Researcher: The binder covers a patch of exposed strand and neighbouring helices on a DNA-binding protein from Brevibacterium.

The target sequence is: MSYFDLRFQLKQAVNDSEAMRFGEQGFFFDSSDSVPYVTVDVSGDNAADQALYEAHRKLQADGLDVERAVPNLVTASSMANRFGVSRQAAQRWSKAESFPLPIITDGTTLWYWPDVRSWVQSERGKTTFDECQYPTLDDYTLFNAALLGAGASAA

The starting minibinder, 87 residues long, is: VELVVSNEEAKEFGEELKEKIEELLEEAEEEDEDVDPEEVYEMVRDIFLREYREFIKENPEITDLDVEVIFSFKGKEFRLVYFLRRR

Computed backbone of the complex, before any changes:
């Protein structure tokens, strides 16, 4: 069964005691970073433009405050890892004229993973084990803007 | 790579995950390039999360599992800790 794989940056780290209380299937906490994250699985039956909101409602129900939703971005190295190919092979892909445009090119080049996955599958015939669904980048932008608006006064 | 699991039913999973992480780190060091340690961290996280999700789906009877991973890359040490609690 397919699902949306959605990562959020939290406003506060979740300690071990709190994590033990949030053990519902579909919540994964990353507590090894100076920046706290949670990953939420949401049924693929949700509309793509609603998946982030559904995940956010689940987090809010458990008292978890979200700083922002984080799109699934990759470097050449991380896309190579996901496909099981060399970094040099992934770099060659990224130079193709039809390869998706990067999101960020300052310092480190980052691409949106679902665009890369789709391109590699269609243009190079390679698949990956990641069959998750993802919102669009616009879905992330709208969601994060809504978060900012929710924190502002309604006045 | 140090990997500890809190549940003995997940011991083989932990050993297999450790091997995959070690292979990834060996390949990253073999490249003999300036690989960003944050990229290595994200790659380890990717592998761990995928294997973890598959494992808990295949083993619904496991209701408690903590996994701690400590590894080093280019002289830097990293730590990830993931928690599962479900009923």
């Amino acid at each position: 069964m397919s699902y949306f794989d959605l990562r959020f940056q939290l406003k506060q780290a979740v300690n071990d005691s709190e994590a033990m209380r949030f053990g519902e299937q579909g919540f994964f906490f990353d507590s090894s970073d100076s920046v706290p994250y949670v990953t939420v699985d949401v049924s693929g039956d949700n509309a793509a433009d609603q998946a982030l909101y559904e995940a956010h409602r689940k987090l809010q129900a458990d008292g978890l405050d979200v700083e922002r939703a984080v799109p699934n971005l990759v470097t050449a190295s991380s896309m190579a890892n996901r496909f099981g190919v060399s970094r040099q092979a992934a770099q060659r892909w990224s130079k193709a004229e039809s390869f998706p445009l990067p999101i960020i090119t300052d310092g480190t080049t980052l691409w949106y993973w679902p665009d890369v996955r789709s391109w590699v599958q269609s243009e190079r015939g390679k698949t990956t084990f990641d069959e998750c669904q993802y919102p669009t980048l616009d879905d992330y932008t709208l969601f994060n803007a809504a978060l900012l608006g929710a924190g502002a006064s309604a006045a | 790579v140090e990997l500890v699991v809190s549940n003995e039913e997940a011991k083989e999973f932990g050993e297999e995950l450790k091997e995959k992480i070690e292979e990834l780190l060996e390949e990253a060091e073999e490249e003999d390039e300036d690989v960003d340690p944050e990229e290595v961290y994200e790659m380890v996280r990717d592998i761990f999360l995928r294997e973890y999700r598959e494992f808990i789906k295949e083993n619904p009877e496991i209701t408690d599992l903590d996994v701690e991973v400590i590894f080093s890359f280019k002289g830097k040490e990293f730590r990830l800790v993931y928690f599962l609690r479900r009923r």

How do they meet?

Modeller: The binder's second helix lies across charged and polar side chains, and its third strand reaches a target helix. All structures and binding changes here are computed, and none is an experimental observation. Each variant is compared with the reference, the best design so far.

Researcher: Binder Glu77, in the third strand, has no steady target contact. Glu77 to Asn: keep or toss?

Modeller: Either; predicted binding is about the same, so the reference stays. Asn77 makes a backbone hydrogen bond with target Asp33, which requires no particular side chain.

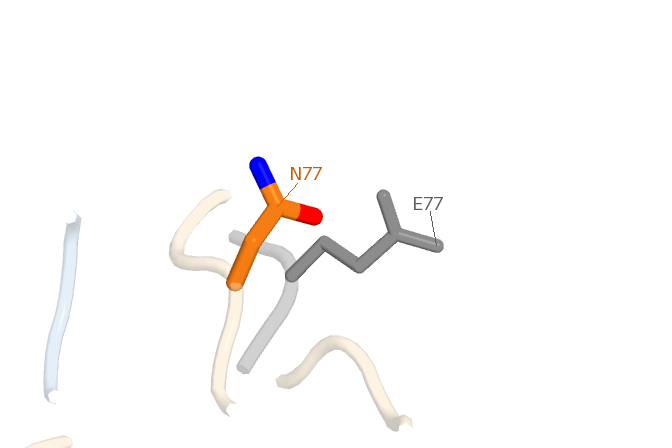
Glu77 to Asn, with the old binder laid onto the new pose, the old side chain gray and the new orange; target residues, blue in close-ups, are too distant to be drawn here. Dashes in these pictures mark polar contacts in a single prediction; the description keeps to bonds found in a majority of the models.

Researcher: Leu80, in the same strand, also lacks a steady contact. How would you classify Leu80 to His?

Modeller: Neutral in the prediction, and not carried forward. The histidine only grazes target Asp30, probably too lightly to matter.

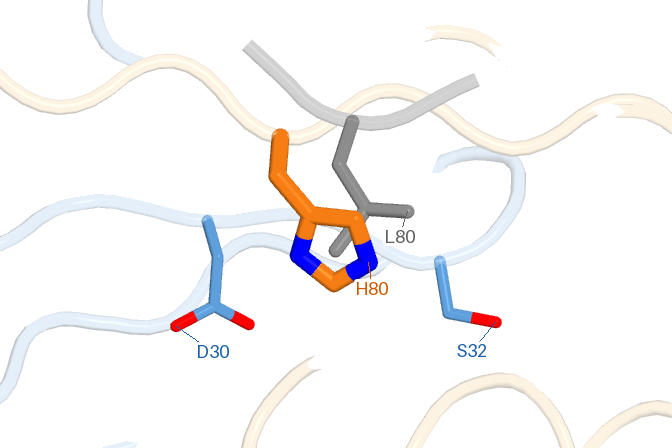
Leu80 to His, with target Asp30 and Ser32.

Researcher: Tyr52, in the second helix, has no lasting contact either. With Tyr52 to Leu, would the binder hold on more firmly?

Modeller: No, about as firmly as before in the model, so tyrosine stays. Leucine finds no steady partner, leaving the interface much as it was.

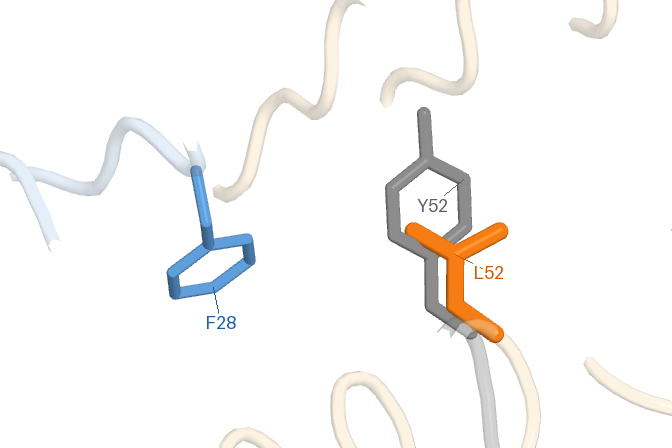
Tyr52 to Leu, with target Phe28.

Researcher: Val81, in the third strand, brushes target Phe29. Does Val81 to Phe diminish binding?

Modeller: No, predicted binding is enhanced, and this becomes the reference. Phe81 packs against target Ala19 and Phe29 and forms a backbone hydrogen bond with Phe29, while binder Glu77 gains one with Asp33. The larger ring plausibly covers nonpolar surface and helps the strands pair.

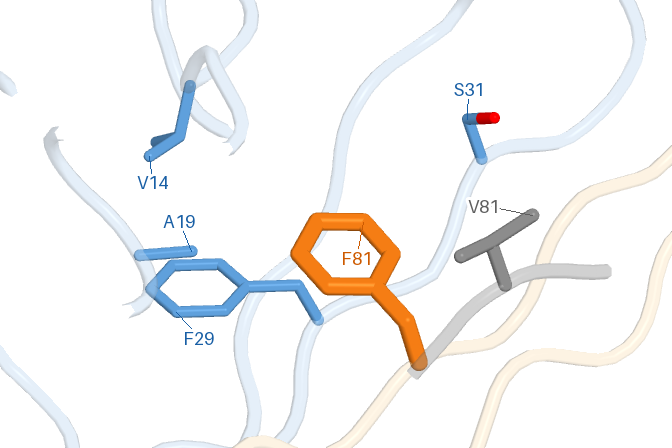
Val81 to Phe, with target Val14, Ala19, Phe29 and Ser31.

Researcher: Next come Pro37 to Ala, Arg79 to Val, Phe81 to Ala and Tyr82 to Lys, together. Pro37, in the second helix, has no steady contact, and Phe81 sits as you describe. Arg79 has a salt bridge to target Asp16 and a backbone bond to Ser31; Tyr82 rests on target Gly26, Phe27 and Phe28. Keep or toss?

Modeller: Either; computed binding hardly moves, and the reference stands. The salt bridge and the packing at 81 disappear, but both backbone bonds survive. Lys82 lies against target Phe28 and hydrogen-bonds to the Gly26 backbone, while binder Tyr41 and Arg45 gain contacts. Gains may offset losses, so the ring at 81 is not indispensable in every setting.

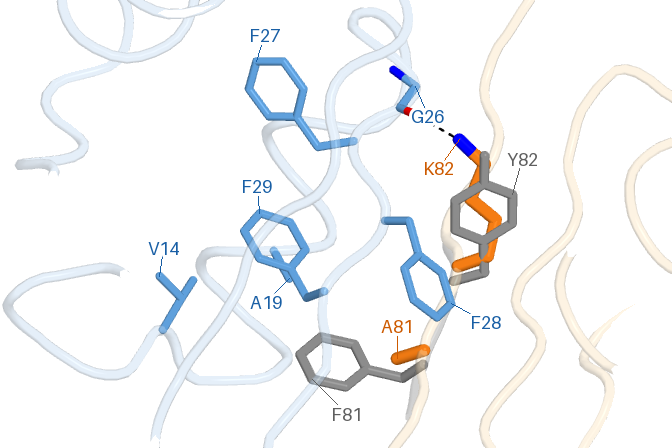
Tyr82 to Lys and Phe81 to Ala, with target Val14, Ala19 and Gly26 through Phe29.

Researcher: Met43, in the second helix, nestles against target Ser77, Ser78 and Asn81. Arg85, in the third strand, has backbone bonds to target Gly23 and Glu24. Classify Met43 to Tyr with Arg85 to Asn.

Modeller: Affinity-reducing, by prediction, so both are dropped. Tyr43 keeps only target Asn81, and Asn85 loses its backbone bonds, just grazing Gln25. Either loss could be responsible.

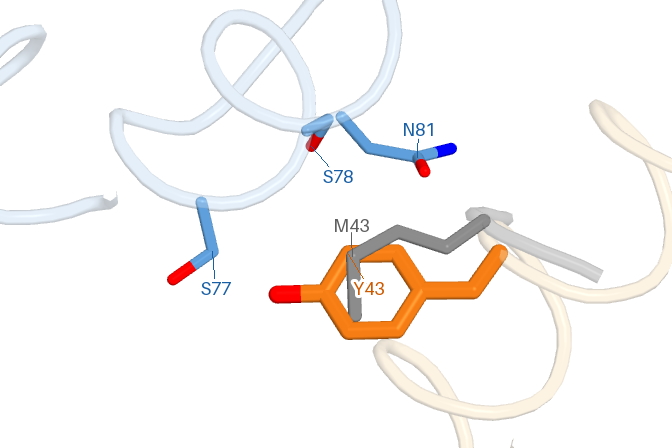
Met43 to Tyr, with target Ser77, Ser78 and Asn81.

Researcher: Glu77 has its backbone bond to target Asp33, and Leu80 now lies against target Phe28 and Asp30. Would Glu77 to Tyr with Leu80 to Trp give a firmer hold?

Modeller: No, the modelled hold is less firm, and neither is kept. Both new residues retain the same partners, so the contacts don't explain the decline.

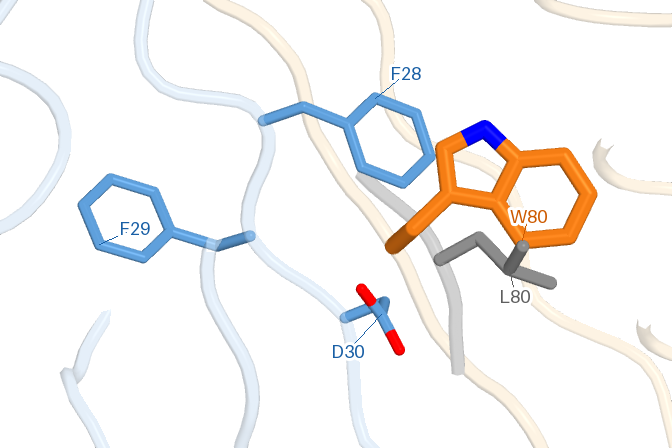
Leu80 to Trp, with target Phe28, Phe29 and Asp30.

Researcher: Leu24, in the first helix, brushes target Asn81. Arg45, in the second, forms a salt bridge with target Asp30, hydrogen-bonds to Thr39 and lies against the like-charged Arg7. Is binding diminished by Leu24 to Ala with Arg45 to Met?

Modeller: Yes, greatly in the prediction, and the variant is discarded. The model cannot place this binder reliably, so any explanation is tentative. Methionine cannot reproduce arginine's polar bonds, and alanine might weaken the binder's own core.

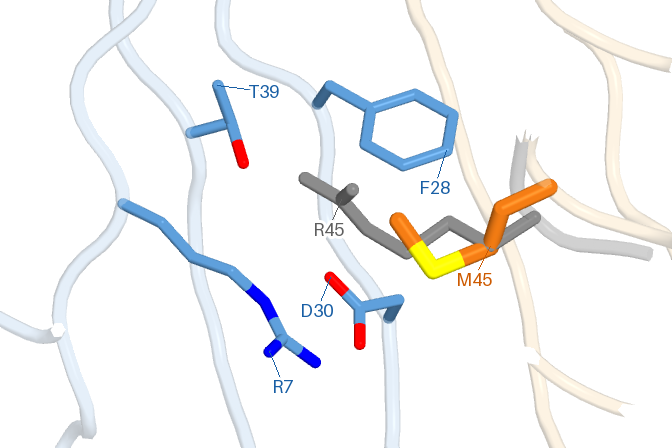
Arg45 to Met, with target Arg7, Phe28, Asp30 and Thr39.

Researcher: Arg79 pairs with target Asp16 and bonds to the Ser31 backbone. Arg79 to Lys alone: keep or toss?

Modeller: Either; predicted binding is essentially unaffected, and arginine stays. Lysine carries the same charge and preserves both interactions.

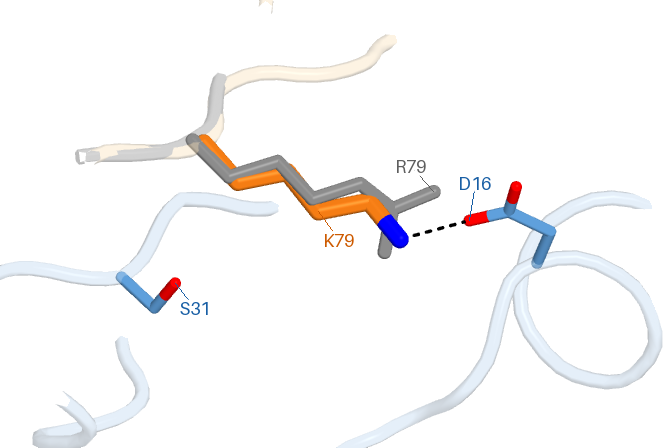
Arg79 to Lys, with target Asp16 and Ser31.

Researcher: Phe83, in the third strand, sits against target Asp16, Ala19 and Met20, while Leu24 brushes target Asn81. Where do you class Leu24 to Trp with Phe83 to Gln?

Modeller: As affinity-reducing in the model, so it is set aside. The binder's placement is again uncertain. Glutamine may suit the nonpolar Ala19 and Met20 surface poorly, or replacing Leu24 may disturb the fold.

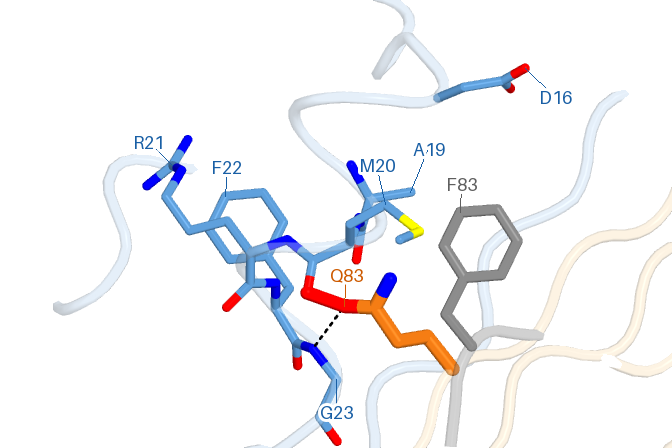
Phe83 to Gln, with target Asp16 and Ala19 through Gly23.

Researcher: In this reference, Glu77 already bonds to the backbone of target Asp33. Would Glu77 to Asn tighten the hold here?

Modeller: No, the computed hold is about as firm, and the reference is unchanged. The backbone bond persists. Binder Arg45 gains packing on target Phe28 and binder Phe83 loses it on Asp16, with no evident net effect.

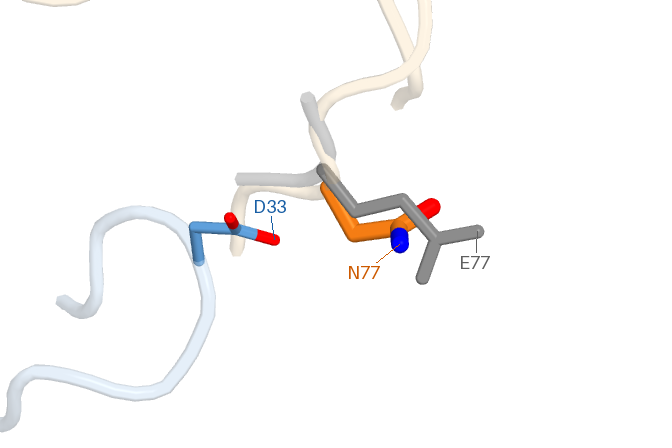
Glu77 to Asn, with target Asp33.

Researcher: Arg53, in the second helix, hydrogen-bonds to target Tyr3 and forms salt bridges with Asp5 and Asp41. Does Arg53 to Asp diminish binding?

Modeller: Yes, predicted binding is diminished, so arginine remains. Asp53 has no steady target contact. A short, negative side chain probably cannot reach those partners and is repelled by the aspartates.

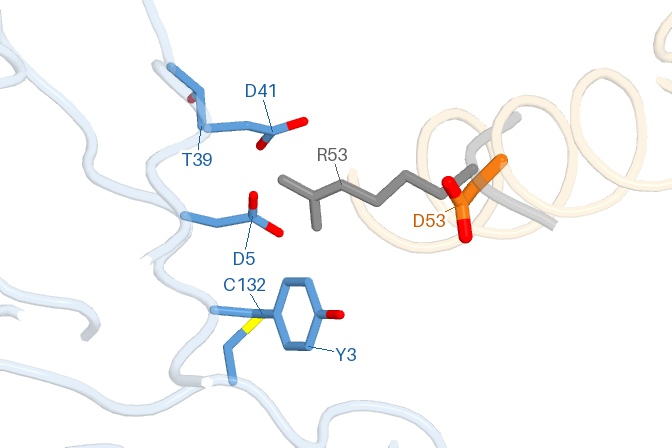
Arg53 to Asp, with target Tyr3, Asp5, Thr39, Asp41 and Cys132.

Researcher: Now take Glu31 to Leu, Met43 to Glu, Glu77 to Asn and Tyr82 to Val. Glu31, in the first helix, has no steady contact. Met43 rests on target Ser77, Ser78 and Asn81, Glu77 bonds to the Asp33 backbone, and Tyr82 covers Gly26 through Phe28. Keep or toss?

Modeller: Keep; predicted binding improves, and all four enter the reference. Glu43 hydrogen-bonds to target Ser77 and packs on Ser78, which plausibly suits that polar patch. Leu31 grazes target Arg87, Asn77 keeps the backbone bond, and Val82 retains only Phe28. No single mutation can take the credit, though Asn77 alone was neutral.

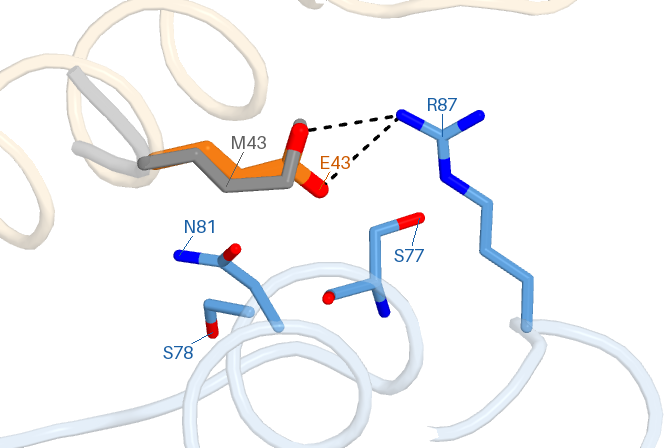
Met43 to Glu, with target Ser77, Ser78, Asn81 and Arg87.

Researcher: Arg79 still pairs with target Asp16 and the Ser31 backbone. How do you classify Arg79 to Lys in this background?

Modeller: Affinity-enhancing in the prediction, so Lys79 joins the reference. Its partners are unchanged, and binder Glu38 now sits near the like-charged target Asp33; neither explains the gain. The same mutation was neutral earlier, so its value may depend on the surrounding sequence.

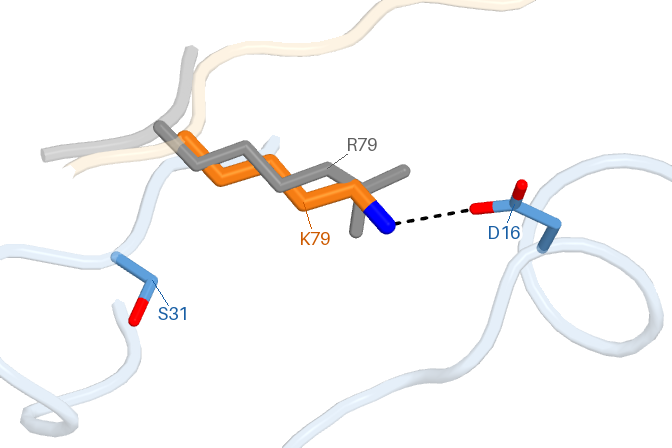
Arg79 to Lys, with target Asp16 and Ser31.

Researcher: In the second helix, Glu38 is near target Asp33, and Glu42 has a salt bridge to target Arg7. Would Glu38 to Leu with Glu42 to Gln hold more firmly?

Modeller: No, less firmly in the model, and both are left behind. Leu38 brushes target Ser32, while Gln42 hydrogen-bonds to target Ser78 and the Leu73 backbone. Losing the Arg7 salt bridge may outweigh these contacts and any relief of repulsion, though the mutations aren't separated.

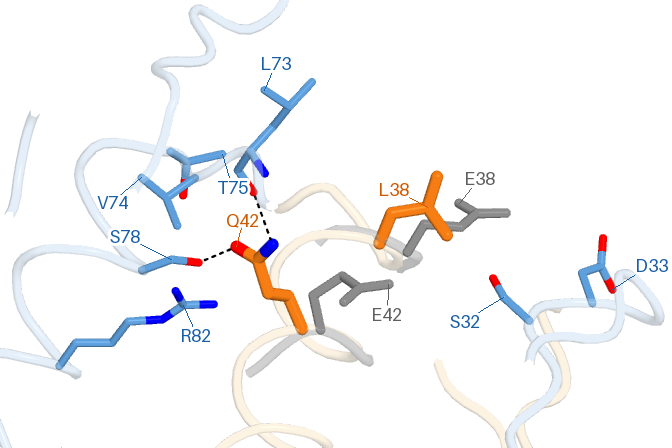
Glu42 to Gln and Glu38 to Leu, with target Ser32, Asp33, Leu73 through Thr75, Ser78 and Arg82.

Researcher: Asp46, in the second helix, has a salt bridge to target Arg82. Phe81 packs on target Ala19 and Phe29. Is binding diminished by Asp46 to Gln with Phe81 to Trp?

Modeller: No, it is predicted to be enhanced, making this the reference. Gln46 lies against target Arg82 and Phe129, and Trp81 keeps the backbone bond while spreading across Phe29, Asp30 and Ser31. Binder Glu42 now pairs with target Arg82, and Glu43 also engages it, though binder Arg45 loses its Asp30 salt bridge. Broader packing and rearranged charge pairs could both contribute.

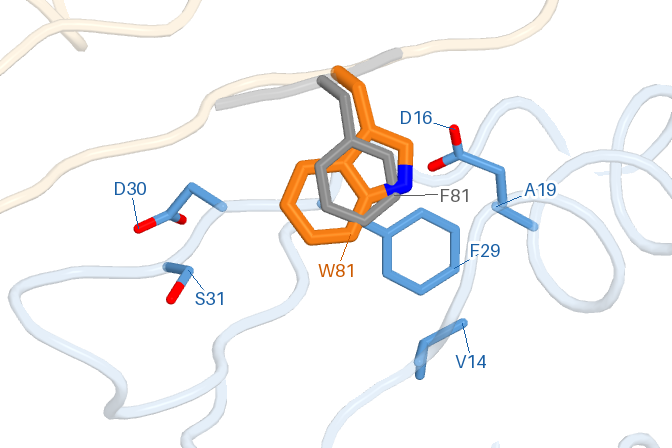
Phe81 to Trp, with target Val14, Asp16, Ala19 and Phe29 through Ser31.

Researcher: Consider Tyr41 to Leu, Glu43 to Arg, Leu49 to Glu and Arg53 to Lys, all in the second helix. Tyr41 hydrogen-bonds to target Asp30, Glu43 engages Ser78, Asn81 and Arg82, Leu49 rests on Phe28, and Arg53 pairs with Asp5 and Asp41. Keep or toss?

Modeller: Toss; predicted binding worsens sharply. Leu41 loses the hydrogen bond, and Arg43 merely brushes target Asn81. Glu49 still meets target Phe28 but brings negative charge near Asp5, while Lys53 pairs only with Asp41. Binder Glu42 also loses target Arg7. Several charge mismatches and lost bonds probably add up.

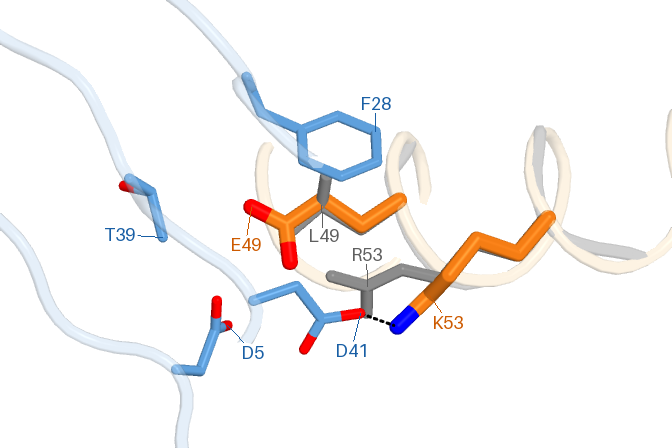
Arg53 to Lys and Leu49 to Glu, with the old binder laid onto the new pose and target Asp5, Phe28, Thr39 and Asp41.

Researcher: Glu68, in the second strand, sits near the like-charged target Asp16. How would you classify Glu68 to Lys?

Modeller: Neutral by prediction, so glutamate stays. Lys68 forms a salt bridge with Asp16, but binder Lys79 already pairs with it in the reference, so another partner may add little.

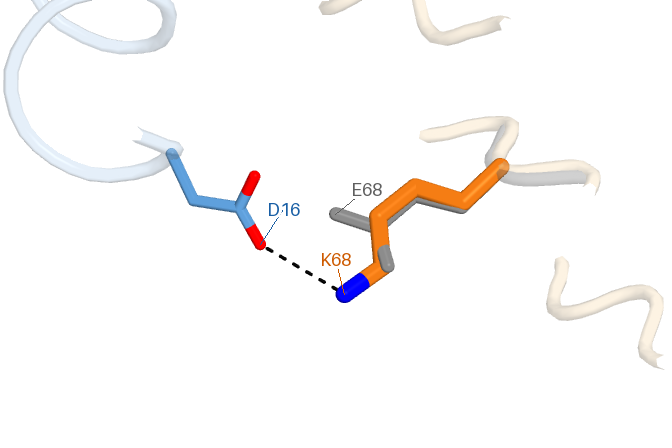
Glu68 to Lys, with target Asp16.

Researcher: Which design is best overall?

Modeller: The reference carrying Leu31, Glu43, Gln46, Asn77, Lys79, Trp81 and Val82. It is predicted to bind far better than the start, with a confidently modelled interface.

Its sequence is: VELVVSNEEAKEFGEELKEKIEELLEEAEELDEDVDPEEVYEEVRQIFLREYREFIKENPEITDLDVEVIFSFKGKNFKLWVFLRRR

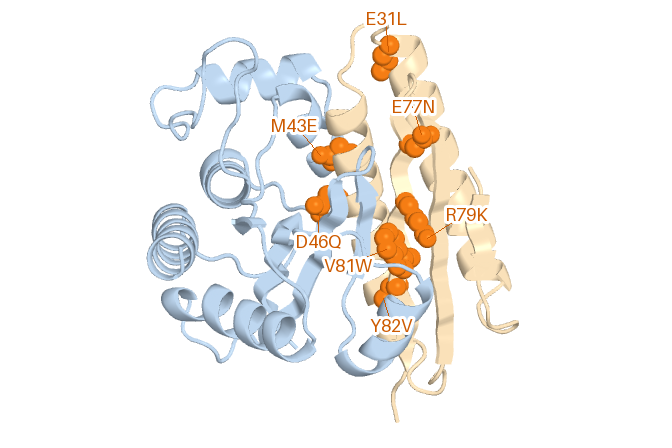
The whole final complex, with the target pale blue, the binder pale orange and side chains that differ from the start as orange spheres.

Researcher: What does this target want from a binder?

Modeller: The predictions favor a strand whose backbone pairs with target Phe29, Ser31 and Asp33. Along it, they favor a large aromatic at binder position 81, Phe83 against target Ala19 and Met20, and lysine at 79 beside target Asp16.

On the binder's second helix, they favor complementary charges: Arg53 facing target Asp5 and Asp41, Glu42 facing Arg7 and Arg82, and Glu43 by Ser78 and Arg82. Binder Tyr41 and Arg45 supply hydrogen bonds, Leu49 covers target Phe28, and Gln46 reaches Phe129. Most of these preferences come from combined mutations, so they are tentative individually.

The clearest thing to avoid is an acid at binder position 53. Variants that replace Leu24, strip the helix of its polar partners or put bulky rings at both 77 and 80 also fare worse in the model, and an extra salt bridge alone need not improve predicted binding.